# Side-chain changes in a minibinder against the phosphatase domain of C15H7.3

The target was the tyrosine-protein phosphatase domain of the putative tyrosine-protein phosphatase C15H7.3 from Caenorhabditis elegans.

Target sequence: TNVGGTFKQTDNFKTPMDSCPSFKNNMHKIRAPDCPIPEEKLVKLTNGPESFICAAKITVPDFNRTMILTQVPDLSSAPDIADFWRMIHQESIASVVIAVMPLEVTLQQILPLLSGTYSTYGKMFVNNKKVESAVGMTEYCLEIFPDGCSNSLLTTVYHLHNWRQKRGLEVVTDLVATMEKVMKVNDNTVLMSMNGTGRAGTMLTLFTAMLQVQKGKEVNAKETLASLRAERCGIVDNIDQFGTVHRSMACW

Starting binder sequence: QTRPEAVLTNIAIIFIQVLLAVALKKGIEKYTIDDWEDAYEEAYEVSSIEEAQELMKRTAKDLIDAGADPKQVNKTYEKFLKEIEEFRKKVEQ

All structures and binding effects described here were computed, and none was measured.

## The H161 region and helix 1

The first step, Y44H, made computed binding go down, and the starting design remained the incumbent. From the binder's helix 2, Y44 had packed against the target loop residues H161 and N162 and hydrogen-bonded to both the side chain and the backbone of H161. Histidine is also aromatic and polar, but it is shorter and probably could not span the same gap. The variant could not be placed reliably on the target, so its own contacts were unknown.

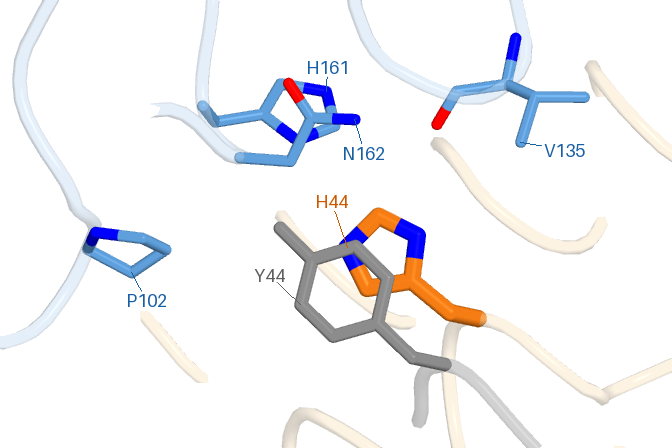
Y44H beside target residues P102, V135, H161 and N162, with the old side chain in gray, the new one in orange and the target in blue. Only one of the repeated predictions is pictured each time, with dashes for its possible hydrogen bonds; the text goes by what most predictions agree on, which may be fewer bonds.

Q17E+L24K also gave a predicted loss. In the binder's helix 1, Q17 had rested against the target's P102 and L113, and L24 against its T106. Glutamate brought a charge next to nonpolar side chains, while lysine replaced a hydrophobic contact with a flexible, charged one. Either could have been costly, but the changes came together and the resulting arrangement was uncertain.

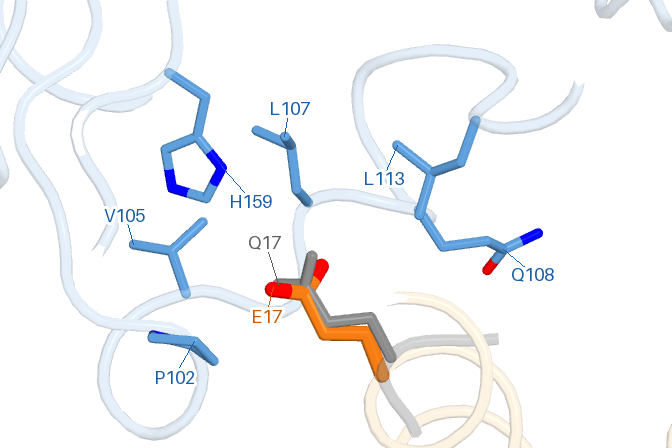
Q17E among target residues P102, V105, L107, Q108 and L113.

With N10E, the modelled interaction got weaker. N10, in helix 1 of the binder, had lain against the target's S133 and formed hydrogen bonds to H161 and the backbone of A134. The amide of asparagine can both donate and accept such bonds, whereas glutamate is longer and, when charged, can only accept. That mismatch may explain why no dependable binding mode emerged.

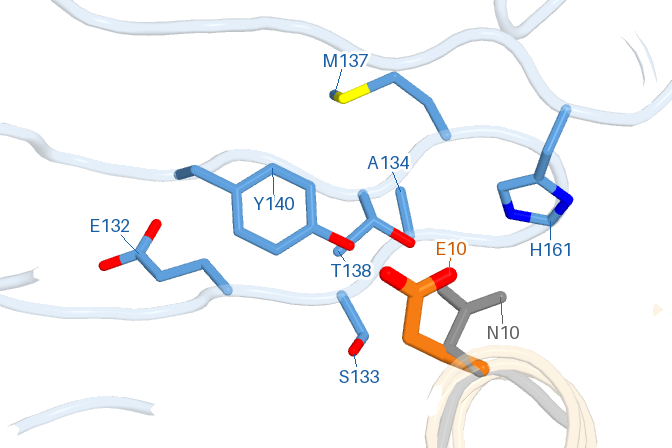
N10E laid onto the incumbent's pose, near target residues S133, A134, M137, T138 and H161.

Y44N was inferior by the score, and its position on the target was again unresolved. Like histidine, asparagine kept hydrogen-bonding groups at binder position 44 while giving up length. The two results suggested that polarity was not enough, and that the target's H161 and N162 called for the reach and broad ring of tyrosine.

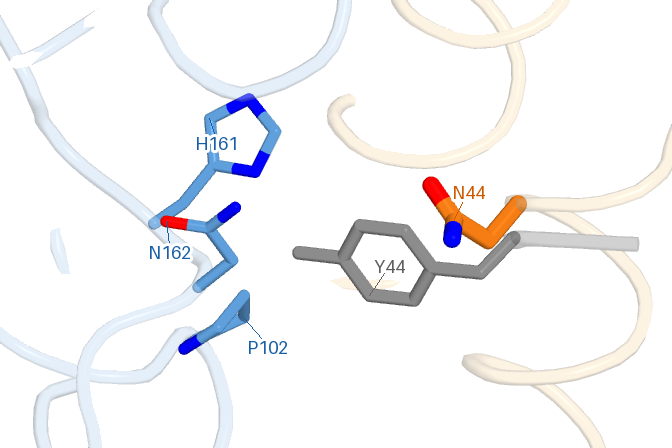
Y44N with target residues P102, H161 and N162.

Computed binding fell with N10I as well, leaving the starting design in place. Isoleucine is close to asparagine in size, but its side chain cannot hydrogen-bond to the target's A134 or H161. No trustworthy complex was available to inspect. Taken with the glutamate result, however, the loss pointed to a site suited to a short, neutral, polar group.

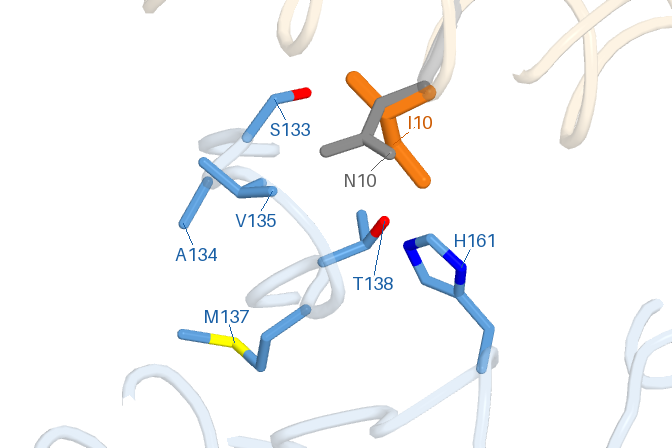
N10I superimposed on the incumbent's pose, near target residues S133, A134, V135 and H161.

## The edges of the interface

I16L produced a large predicted gain and became the incumbent. Position 16 lay in the binder's helix 1 and had no consistent contact with the target as either residue. The new contact appeared one turn away, where the binder's I13 now packed against the target's P102. Leucine generally favors a helix more than isoleucine does, so it may have steadied or repositioned helix 1, although the contacts alone did not account for so large an effect.

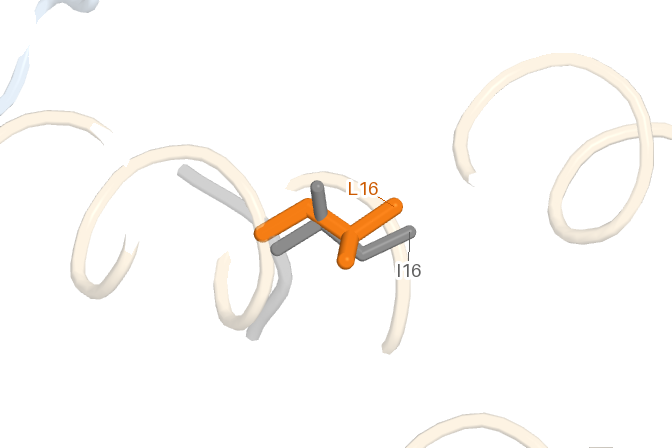
I16L, with no target residue close enough to be drawn.

The next step, L24I+E37R, raised computed binding further, and both changes were kept. Binder position 24 only grazed the target's T106 and Q109, before and after. In helix 2, E37 had by this point been in marginal contact with the target's L103, whereas R37 packed against it, plausibly through the long aliphatic part of its side chain. The binder's Q17 also gained contact with the target's T106, while its W36 ceased to pack on L103. The contribution of each change could not be separated.

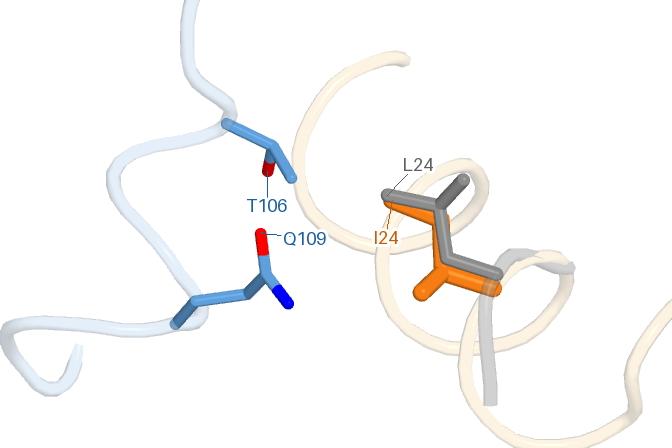
L24I next to target residues T106 and Q109.

F80V was superior by the score and was carried forward. F80, in the binder's helix 4, had packed against the target loop residue L114, which the smaller valine only brushed. Helix 1 gained contacts, however: the binder's V7 met the target's S133, and its I14 met L113 and Y140. Removing the bulky ring may have let helix 1 settle more closely, a benefit that would have outweighed the reduced local contact.

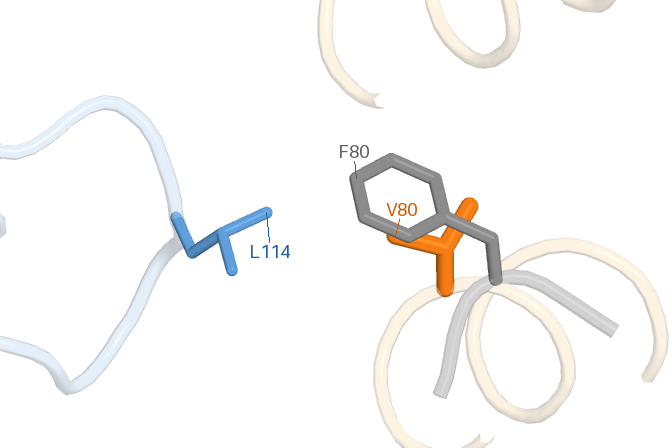
F80V beside target residue L114.

## Helix 1 and its neighbors on the binding face

V7N+L20K+A21D left computed binding essentially unchanged, and the incumbent was retained. These helix 1 positions kept their respective target partners, S133, T106 and Q108, all polar residues that could plausibly accept polar neighbors. Elsewhere, the binder's Q17 gained a hydrogen bond to the backbone of the target's P102 and lost one with T106. The binder's I24 came to rest on T106, and its T2 drew away from the target's A134. The result could have reflected either tolerance at each position or effects that cancelled.

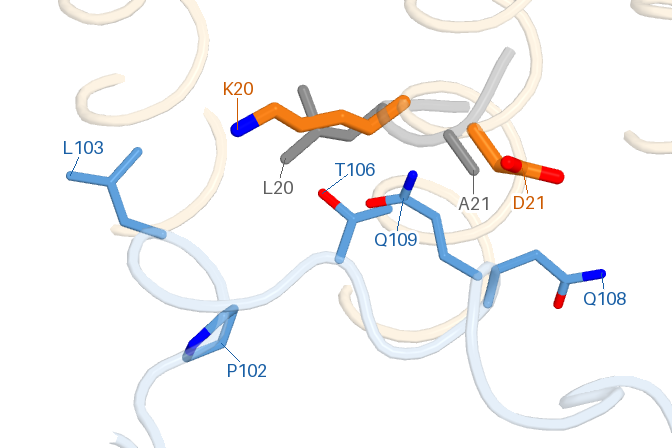
A21D and L20K near target residues L103, T106, Q108 and Q109.

A large predicted loss followed N10L+Q17Y+W36I, and the variant had no credible placement on the target. In the incumbent, the binder's N10 hydrogen-bonded to the target's S133, T138 and H161 and to the backbone of A134 and M137, a network that a leucine side chain could not sustain. The binder's Q17 fitted against the target's P102 and L113 and bonded to the backbone of L107, in a space that may have been too tight for tyrosine. W36, in helix 2, had made only glancing contact with the target's L103. The earlier results made position 10 a likely contributor, without isolating it here.

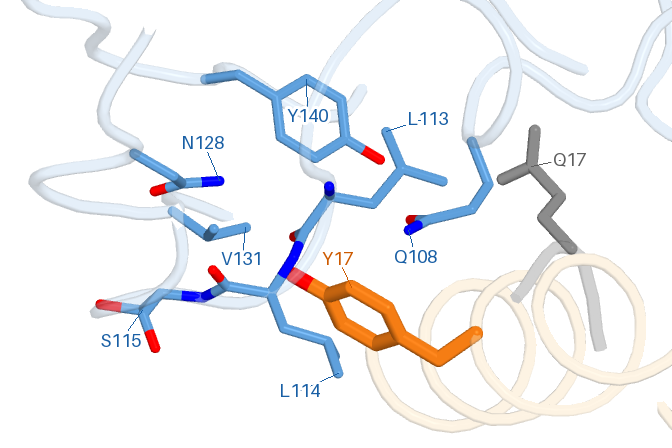
Q17Y overlaid on the incumbent's pose, among target residues including Q108, L113, L114 and Y140.

K79Q made no appreciable difference by the score and was not adopted. In the binder's helix 4, glutamine preserved the lysine's packing against the target's L114 and its hydrogen bond to the backbone of S115, giving up only the contact with T117. A positive charge therefore seemed unnecessary at this position.

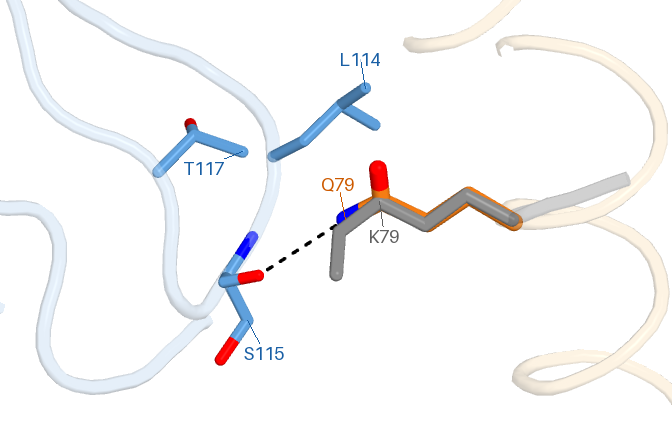
K79Q with target residues L114, S115 and T117.

The modelled interaction became much weaker with A6E+Y44E. Binder position 6, in helix 1, still touched the target's V135, but now set a charged side chain against a hydrophobic one. E44 lost the tyrosine's packing and hydrogen bonds with the target's H161 and scarcely reached N162. The binder's T2, V7 and N10 also lost interactions with the target's S133, and gains by Q17 and I24, at the target's P102 and T106, did not compensate. The result agreed with the other replacements of Y44, although A6E may have shared in the loss.

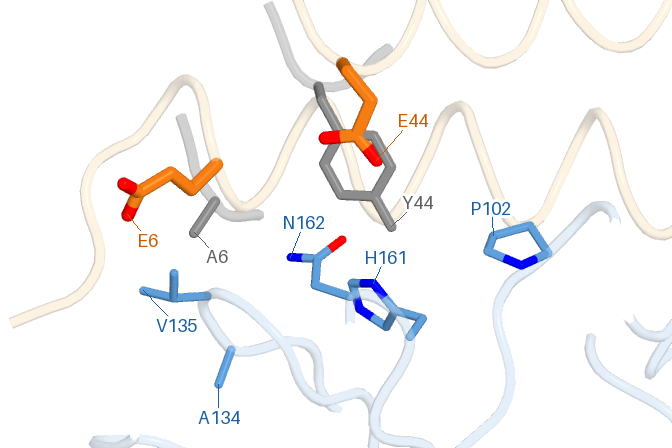
Y44E and A6E near target residues A134, V135, H161 and N162.

V18Y sent computed binding sharply down. The valine, in helix 1 of the binder, had packed against the target's Q108 and L114. Tyrosine kept those partners, added L113 and hydrogen-bonded to its backbone, and some other helix 1 contacts were gained too. Toward the binder's N terminus, however, T2 lost the target's A134, V7 lost S133, and N10 lost its bond to the backbone of M137. The large ring may have levered the helix out of its preferred position, so that richer local contact came at the expense of the overall fit.

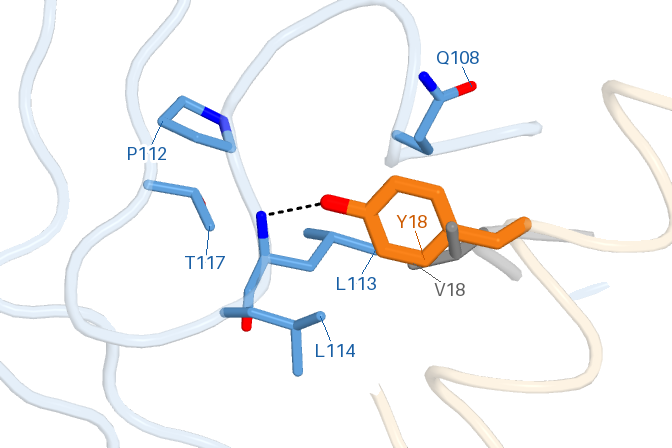
V18Y among target residues Q108, P112, L113, L114 and T117.

V18I+L20H+I33R brought a predicted gain and became the new incumbent. Each binder position kept its target partners: I18 lay against Q108 and L114, H20 against T106, and R33, in helix 2, against L103. The binder's I14 now also reached L114, I24 packed against T106, and Q17 bonded to the backbone of P102. In exchange, Q17 lost its hydrogen bond with T106, and the binder's K79 lost contact with T117. Isoleucine may have added a little bulk without the disturbance seen with tyrosine, but no single change could be credited.

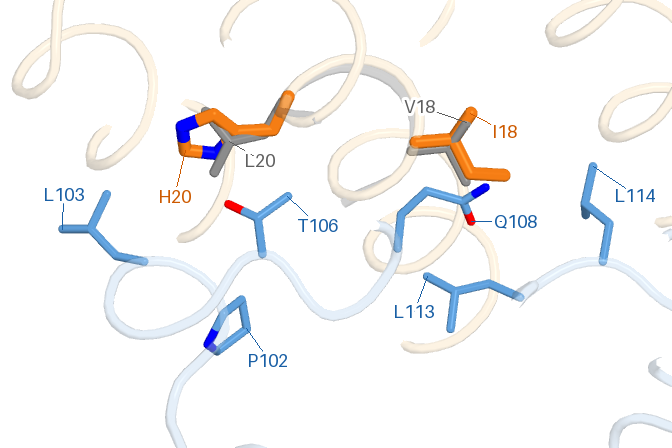
V18I and L20H near target residues L103, T106, Q108, L113 and L114.

## Helices 2 and 3

Computed binding stayed about level with D34E+T59V, so the incumbent stood. Neither binder position, in helices 2 and 3 respectively, had lasting contact with the target before or after. The binder's Q17 picked up a hydrogen bond to the backbone of the target's V105, with no evident net benefit.

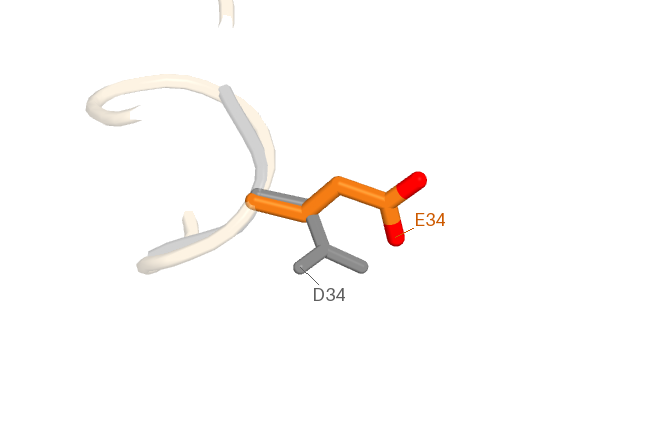
D34E, with no target residue near enough to be shown.

Y40A was inferior by the score and was discarded. The tyrosine, in the binder's helix 2, had covered the target's P102 and L103, whereas alanine made only faint contact with P102. The binder's Q17 also lost its packing against P102 and T106 and its bond to the P102 backbone. New contacts from the binder's H20 and W36 to L103, and a hydrogen bond from H20 to T106, did not make up the difference. The ring thus appeared both to cover a hydrophobic patch and to support the fit of Q17.

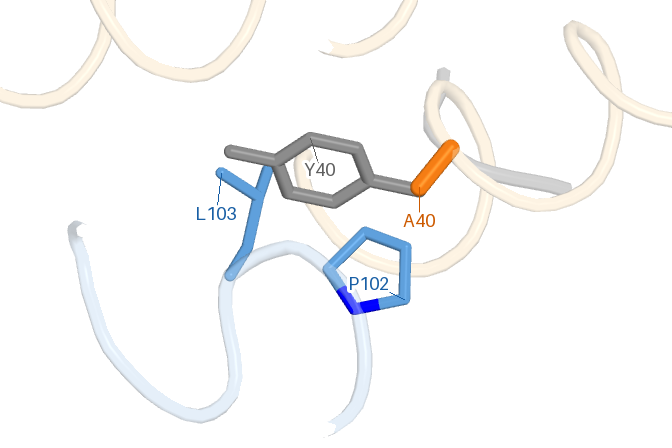
Y40A beside target residues P102 and L103.

## The interface as a whole

The best design carried I16L, V18I, L20H, L24I, I33R, E37R and F80V. It was far superior to the starting design in computed binding, and its interface was predicted with confidence.

Final binder sequence: QTRPEAVLTNIAIIFLQILHAVAIKKGIEKYTRDDWRDAYEEAYEVSSIEEAQELMKRTAKDLIDAGADPKQVNKTYEKVLKEIEEFRKKVEQ

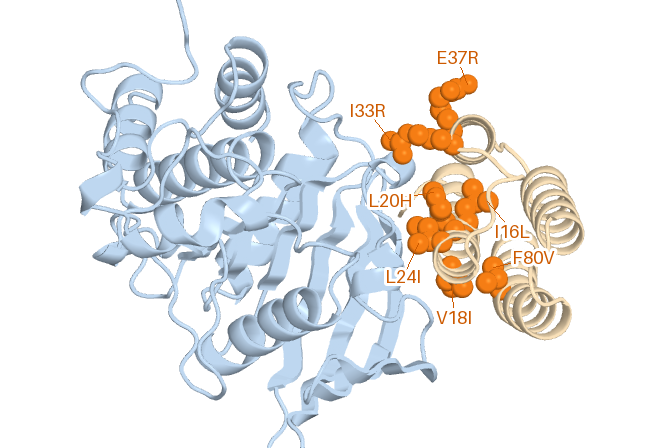
The whole final complex, with the target in pale blue, the binder in pale orange and the side chains that differ from the start as orange spheres.

The predictions favored a binder that lays helix 1 along the target and supports it with helix 2. At the polar end, they favored asparagine at binder position 10, bonding with the target's S133, A134, M137, T138 and H161, and tyrosine at 44, reaching H161 and N162. Around the target's P102 and L103, they favored the ring of Y40 and a neutral glutamine at 17, although Q17 was only ever replaced alongside other changes. The binder's I13, I14 and I18 supplied aliphatic packing that together extended from the target's P102 to L113, L114 and Y140.

The fit of helix 1 also seemed to benefit from leucine at binder position 16 and the smaller valine at 80. H20, I24, R33 and R37 were favored only in combination, and position 79 accepted either lysine or glutamine. The predictions argued against acidic or hydrophobic replacements for N10, shorter side chains at 40 and 44, and a bulky aromatic residue at 18, even one that made more contact with the target.